Engineer: The target is the FAD-binding PCMH-type domain of UDP-N-acetylenolpyruvoylglucosamine reductase from Anaeromyxobacter sp.

Its sequence is: RVGGPADLLCRPADGDALSALLRAVRELGVPLSVLGGGANTLVADAGVRGVVLRLPQEFPGESTDGGTLVLSAGAPISRLPARAHAHGLVGMEFLGGIPGTLGGAAAMNAGTRLGEMKDVVTRLELATPDGTGFVPASALGYAYRTCRLPPGAVIARVEVRLHAG

The starting design, a 91-residue minibinder, is: MSEIEKKILIAVFKSALTQKAKELGAEEKAEEKKKKLDSIDDNEVYFLIFILKKFFGIEFDTFLDSEENKILKEIVDEKSDYIEEFLKNLQ

Computed backbone of the complex, before any changes:
């Protein structure tokens, strides 16, 4: 490896920034990956420089409405039960002990004996080179430790349905 | 800064500019500015890093040595009015 880092680390602040990045890397044909997972993008071959995304732990447009919570895909899994509890909601405790980010957990249907992501995820906001949009979990083909993300998509936010506690 | 890093920064800037221009109905202005980026010199690339972070919400972790940081500071200091005019012309 020559005199620089292997990959560029990039922090997009919002979905517009993320879509602009995805469009640029598609045009250049460089690989792109997301720290913690949650993408179906071109991955680096050995010796190929690319971009690594670090999604923010709080993404603009996070919200709550009754039992529904929309969270950044970059949110650390370890913080999710407490963030739900701050809104008076329970239902994410099954994630105890799982490392990583919400986006990775959502993409892999992460779970324990106590539950799995498909039990709570209602929609994913997917970013592509052409923009962002929410898709229902029913369209994602959730199965054991997988879901079907469209090519080129990055999970930007995750909508979950929880309950009062 | 390597040549591939420069290409990535320029491509990201062009993409962000195109996206913003569609929002503003300024696509023709954006195409003219993108052509000028094909001849940007190495010092002007550091200017793009600043603009991407400040105005497009795209932050790259670059490992600038002390000389590169000095160049960036000089560019920001010298180009303050240009930065404001550049952003004004995107509207």
């Amino acid at each position: 490896r020559v005199g620089g880092p292997a990959d560029l680390l990039c922090r997009p602040a919002d979905g517009d920034a993320l879509s602009a990045l995805l469009r640029a890397v598609r045009e250049l044909g460089v690989p792109l990956s997301v720290l913690g997972g949650g993408a179906n993008t071109l991955v680096a071959d050995a010796g190929v420089r690319g971009v690594v995304l670090r999604l923010p732990q709080e993404f603009p447009g996070e919200s709550t409405d009754g039992g529904t919570l929309v969270l950044s895909a970059g949110a650390p899994i370890s913080r999710l039960p407490a963030r739900a509890h701050a809104h008076g909601l329970v239902g994410m405790e099954f994630l105890g002990g799982i490392p990583g980010t919400l986006g990775g957990a959502a993409a892999m249907n992460a779970g324990t004996r106590l539950g799995e992501m498909k039990d709570v995820v209602t929609r994913l906001e997917l970013a592509t080179p052409d923009g962002t949009g929410f898709v229902p979990a029913s369209a994602l083909g959730y199965a054991y430790r997988t879901c079907r993300l469209p090519p080129g998509a990055v999970i930007a936010r995750v909508e979950v349905r929880l309950h009062a506690g | 800064m390597s040549e591939i890093e420069k290409k990535i920064l320029i491509a990201v800037f062009k993409s962000a500019l195109t996206q913003k221009a569609k929002e503003l109905g300024a696509e023709e202005k954006a195409e003219e500015k993108k052509k000028k980026l094909d001849s940007i010199d190495d010092n002007e690339v550091y200017f793009l890093i600043f603009i991407l972070k400040k105005f497009f919400g795209i932050e790259f972790d670059t490992f600038l040595d002390s000389e590169e940081n000095k160049i960036l500071k000089e560019i920001v200091d010298e180009k303050s009015d240009y930065i404001e005019e550049f952003l004004k012309n995107l509207q």

What is the site like?

Analyst: It combines a target strand, L8 to R11, with a helical face carrying D16, A20, L21, R23, A24 and L28, and nearby R49 and V51. The binder lays its first helix across this surface and pairs a short strand with the target's. All structures and outcomes here are computed, not measured, with each effect resting on how a prediction model rates the interface.

Engineer: The first variant changes the binder's E to V at position 5 and F to L at position 60. E5 touches target L8 and forms a salt bridge with R49, while F60 rests on L8 and C10. What happens?

Analyst: It ranks about the same, so the parent sequence stays. V5 meets target D7, and L60 keeps the contacts of F60. The salt bridges from E5 and binder D61 disappear, suggesting that neither is essential.

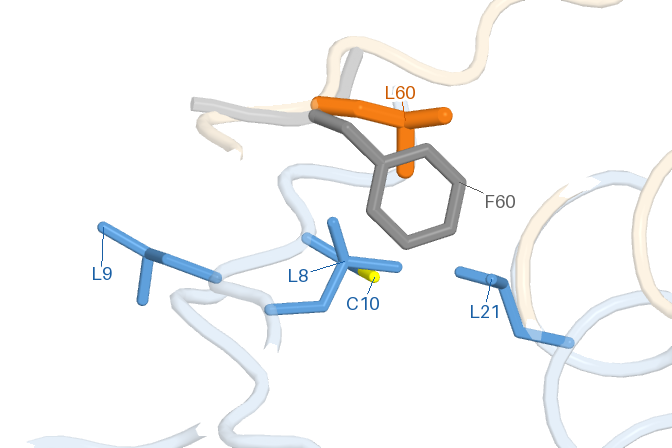
F to L at position 60 near target L8, L9, C10 and L21, with the old side chain gray, the new one orange and target residues blue. The close-ups each come from a single predicted structure, whose polar contacts are dashed; the text counts only contacts that most of the models share.

Engineer: What about E to N at position 5 with A to M at position 16? E5 has those same partners, and A16 only grazes target A20.

Analyst: This variant is predicted to bind worse and is dropped. N5 keeps target L8 without the salt bridge, and M16 presses on A20. Methionine may be too bulky there, but the substitutions are not separated.

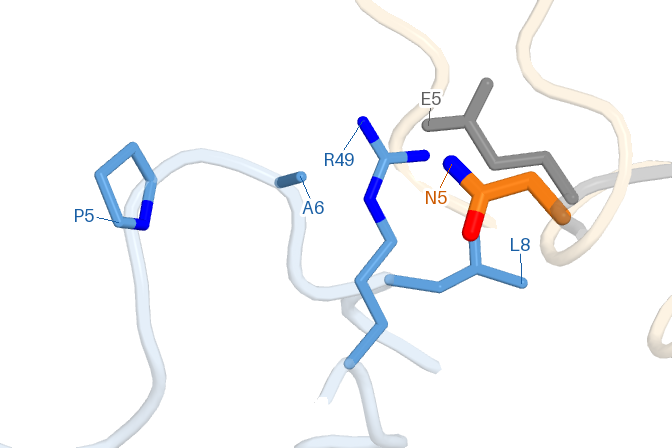
E to N at position 5, with target P5, A6, L8 and R49.

Engineer: Next come G to L at position 57, E to L at position 59 and D to A at position 61. The old residues make backbone hydrogen bonds to target A13, R11 and L9 respectively, and both acids pair with R11.

Analyst: It ranks far worse and is discarded. The model cannot place the binder with confidence. Replacing a flexible glycine may distort the strand pairing, and removing both acids may compound that.

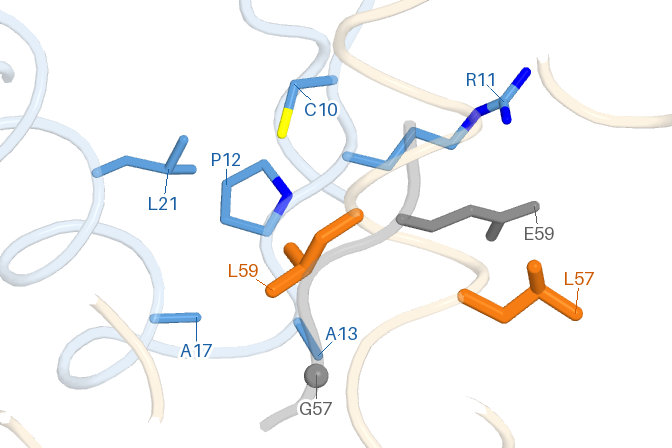
G to L at position 57 and E to L at position 59, overlaid on the parent's pose beside target C10 to A13, A17 and L21.

Engineer: And I to V at position 8 with F to A at position 63? I8 sits against target L8, L28 and V51, while F63 has no lasting contact.

Analyst: Predicted binding is essentially unchanged, and the parent is kept. V8 still reaches target L8 and L28 but loses V51, so this patch seems to tolerate a slightly smaller hydrophobic residue.

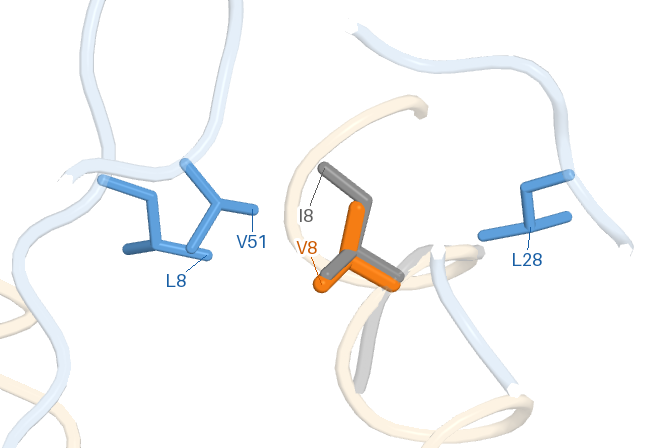
I to V at position 8, with target L8, L28 and V51.

Engineer: Now take K to E at position 7, A to N at position 16 and F to Q at position 56. The old residues only brush target L28, A20 and A17, respectively.

Analyst: The combination is predicted to diminish binding greatly and is rejected. No reliable pose emerges. Such faint contacts don't explain that, although F56 might support the binder's own fold.

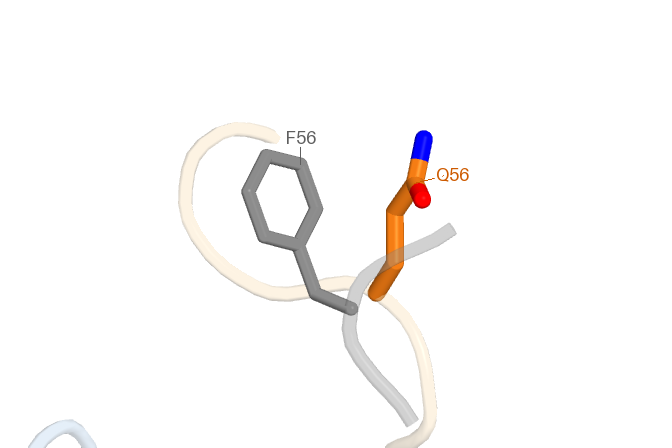
F to Q at position 56, with no target residue close enough to be drawn.

Engineer: How about I to F at position 4 and T to V at position 62? I4 leans on target R49, and T62 has no consistent partner.

Analyst: This variant is predicted to bind better and becomes the parent sequence. F4 spreads over target V30, R49 and G50, while V62 skims L8. Binder S2 also gains a hydrogen bond to R49. The broad ring plausibly covers this patch more fully, though V62 may contribute.

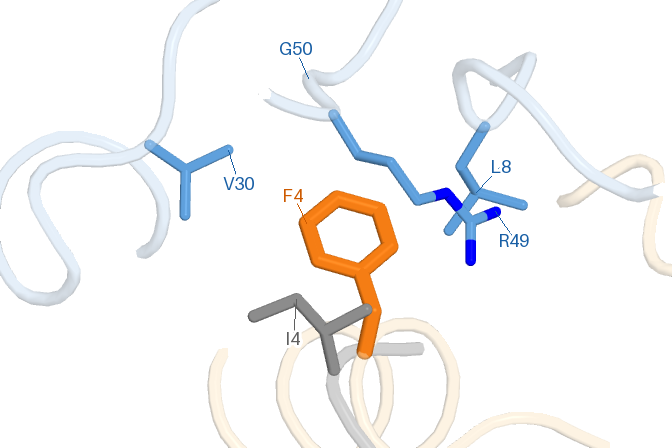
I to F at position 4, with target L8, V30, R49 and G50.

Engineer: Then there is E to D at position 59 with F to W at position 63. E59 holds target R11 through backbone pairing, packing and a salt bridge. F63 makes no regular contact.

Analyst: The ranking holds level, so neither is adopted. D59 preserves those interactions and W63 finds no steady partner. The shorter acid appears sufficient.

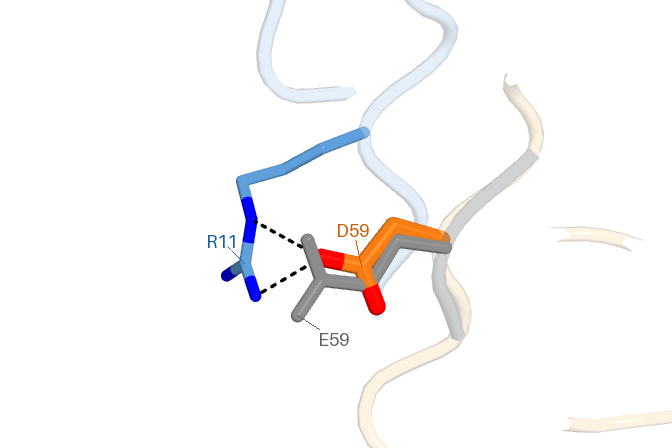
E to D at position 59, with target R11.

Engineer: What of V to T at position 12 and K to Y at position 33? V12 touches target L21 and A24, whereas K33, in the second helix, has no stable contact.

Analyst: It ranks better, and both substitutions are carried forward. T12 keeps L21 but loses A24, and Y33 doesn't engage the target. The contacts leave the gain unexplained.

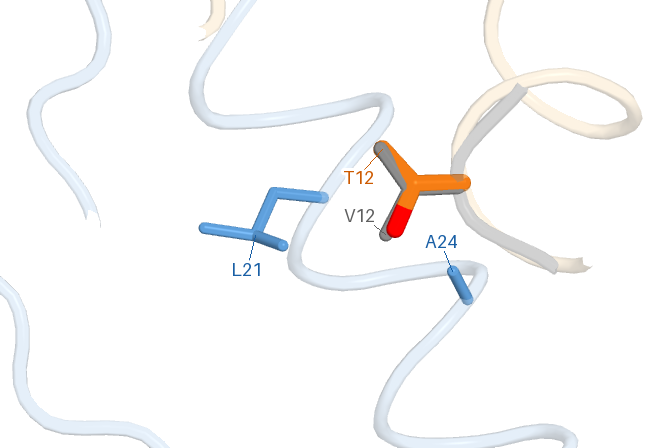
V to T at position 12, with target L21 and A24.

Engineer: Consider T to S at position 18 and K to R at position 20. Neither old residue touches the target consistently.

Analyst: Predicted binding stays much the same, as does the parent sequence. The new residues also lack steady contacts, which fits conservative substitutions outside the interface.

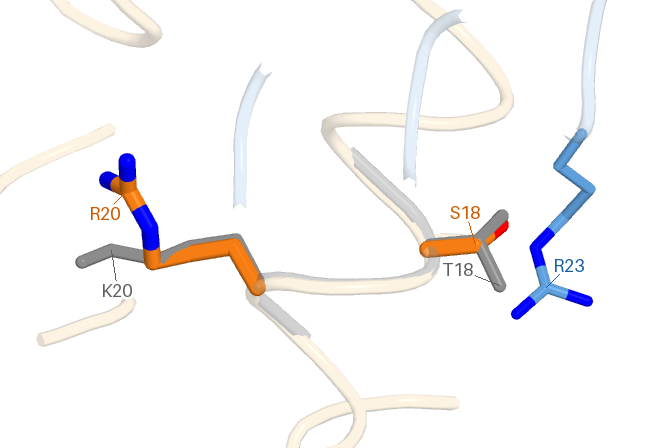
T to S at position 18 and K to R at position 20, with target R23.

Engineer: Next are F to Y at position 4, Q to L at position 19 and F to Q at position 56. F4 covers target V30, R49 and G50. Q19 touches A20 and hydrogen-bonds to the D16 backbone, and F56 grazes A17.

Analyst: This one is predicted to bind far worse and is set aside. Y4 hydrogen-bonds to the backbone of target R49 and G50, but binder I8 loses V30 and V51. L19 lies on target S19 and A20 without its hydrogen bond, and Q56 still grazes A17. Both variants containing Q56 fall sharply, which makes it a suspect without isolating it.

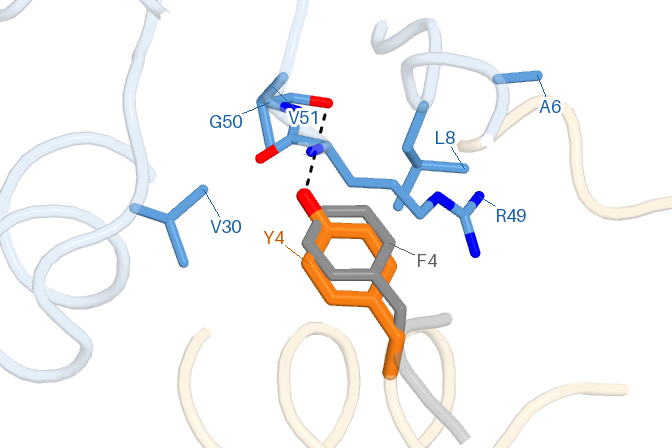
F to Y at position 4, with target A6, L8, V30, R49, G50 and V51.

Engineer: What about I to L at position 8 with E to D at position 59? I8 now contacts target L8, V30 and V51, and E59 still holds R11.

Analyst: It ranks on a par with the parent, which remains. L8 of the binder settles against target L28 and V51, while D59 again retains R11. A similar aliphatic side chain apparently finds an equivalent fit.

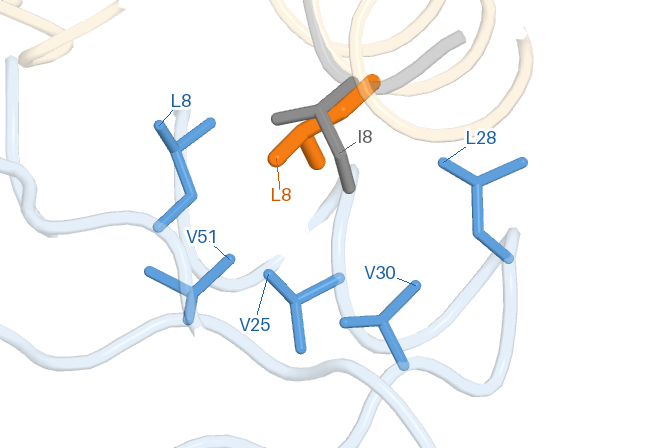
I to L at position 8, with target L8, V25, L28, V30 and V51.

Engineer: Now S to D at position 2, V to A at position 45 and Y to K at position 46. S2 hydrogen-bonds to target R49. The other two, in the third helix, have no persistent contact.

Analyst: Together they are predicted to boost binding, and all three enter the parent sequence. D2 forms a salt bridge with R49, and binder S15 adds a backbone hydrogen bond to target R23. Charge pairing is a plausible reason, though A45 and K46, still without steady contacts, could act indirectly.

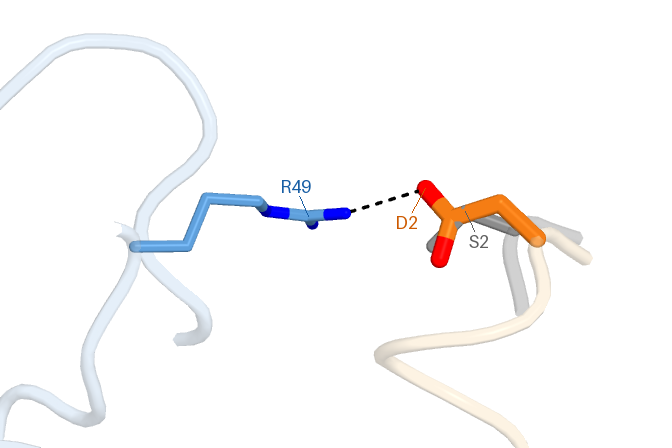
S to D at position 2, with target R49.

Engineer: And A to K at position 11 with Q to V at position 19? A11 nestles against target A24 and L28. Q19 hydrogen-bonds to R23 and the D16 backbone.

Analyst: There is no real shift in ranking, so the parent stands. K11 keeps both partners and adds a salt bridge to target E27, while V19 hardly reaches R23. A gain may offset a loss, or both may matter little.

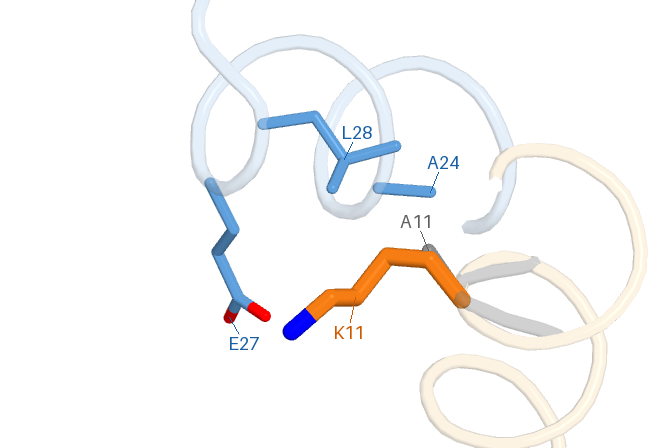
A to K at position 11, with target A24, E27 and L28.

Engineer: Take E to D at position 5 with I to L at position 8. In this parent, E5 touches target L8, and I8 contacts L8, L28, V30 and V51.

Analyst: It is predicted to bind about as well and is not retained. D5 trades its packing for a salt bridge to target R49, and the leucine keeps all but V30. With binder D2 already pairing with R49, another acid may add little.

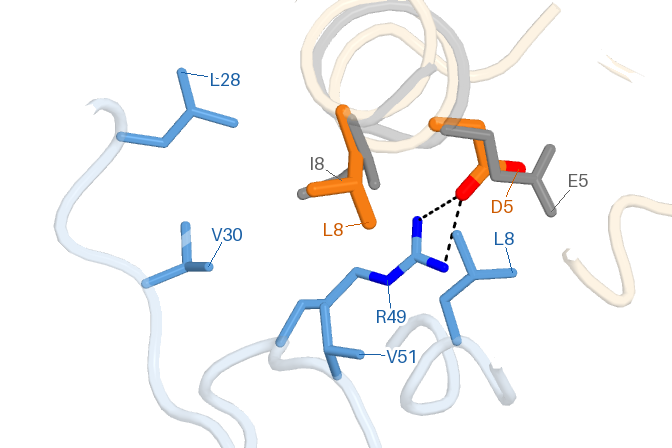
E to D at position 5 and I to L at position 8, with target L8, L28, V30, R49 and V51.

Engineer: What about I to Y at position 8 and S to R at position 15? I8 occupies that same hydrophobic patch. S15 packs against target A20 and R23 and hydrogen-bonds to both.

Analyst: The variant ranks far worse and is abandoned. Y8 extends to target C10, L21, A24 and V25, hydrogen-bonding to the L21 backbone. R15 pairs with E27 but loses the serine's hydrogen bonds, and binder Q19 lets go of D16. Despite the wider contact, these large side chains may crowd the helix, or R15 may sit poorly beside the positive R23.

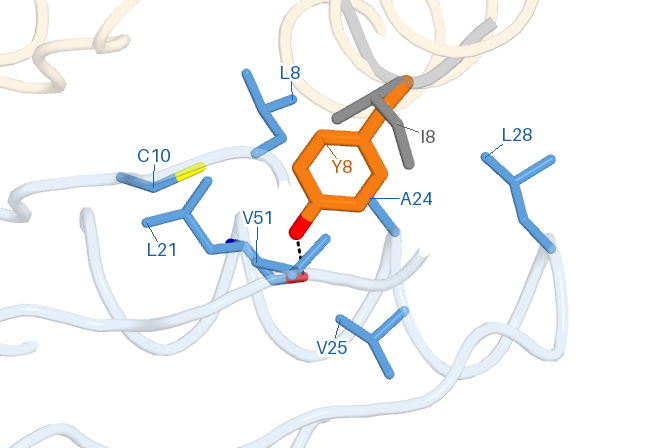
I to Y at position 8, with target L8, C10, L21, A24, V25, L28 and V51.

Engineer: And E to N at position 5 with E to Q at position 59? E5 rests on target L8, and E59 has its backbone bond, packing and salt bridge with R11.

Analyst: Predicted binding hardly moves, so the parent is unchanged. N5 keeps L8 and hydrogen-bonds to R49. Q59 loses only the salt bridge, suggesting that its charge is dispensable. Tolerance of N5 here also points toward M16 in the earlier decline, although the parents differ.

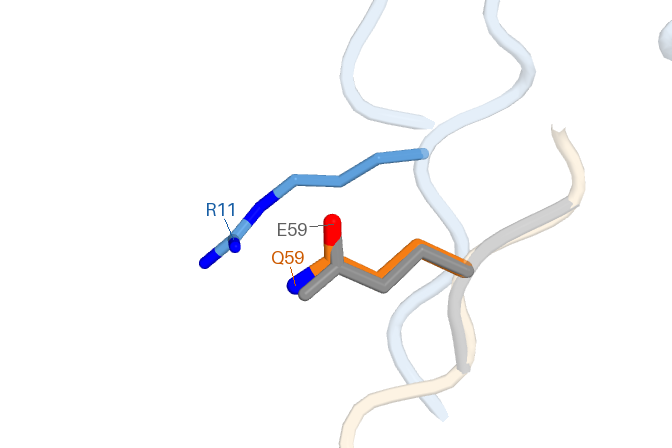
E to Q at position 59, with target R11.

Engineer: Which design is best overall?

Analyst: It is the one carrying D2, F4, T12, Y33, A45, K46 and V62, which ranks far better than the start and has a confidently predicted interface.

Its sequence is: MDEFEKKILIATFKSALTQKAKELGAEEKAEEYKKKLDSIDDNEAKFLIFILKKFFGIEFDVFLDSEENKILKEIVDEKSDYIEEFLKNLQ

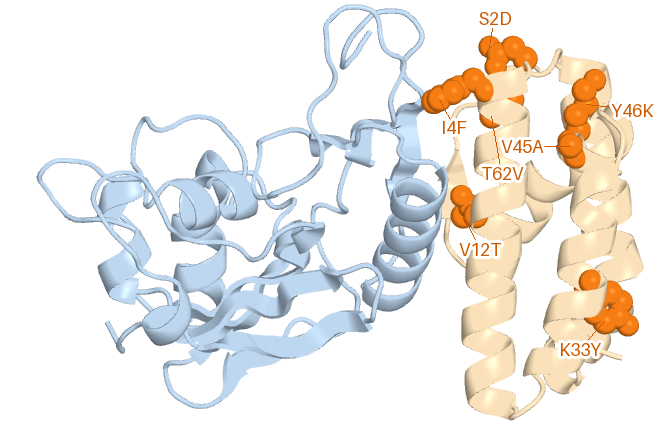
The final complex, with the target pale blue, the binder pale orange and side chains that differ from the start as orange spheres.

Engineer: So what does this target want from a binder?

Analyst: The predictions favor a helix over its hydrophobic patch and a strand paired with its own. On the binder, that means phenylalanine at position 4 against target V30, R49 and G50, an acid at position 2 near R49, and a medium aliphatic residue at position 8. Serine at position 15 supplies hydrogen bonds to target A20 and R23. Positions 57 to 61 provide backbone pairing, with glycine at 57, an acid or glutamine at 59 and a hydrophobic residue at 60. Positions 5 and 63 are permissive.

The predictions disfavor enlarging positions 8 and 15 together, or replacing G57 and both nearby acids at once. Larger residues at position 16 and glutamine at 56 also warrant caution, though each appears only alongside other substitutions. Extra contacts alone do not ensure better predicted binding.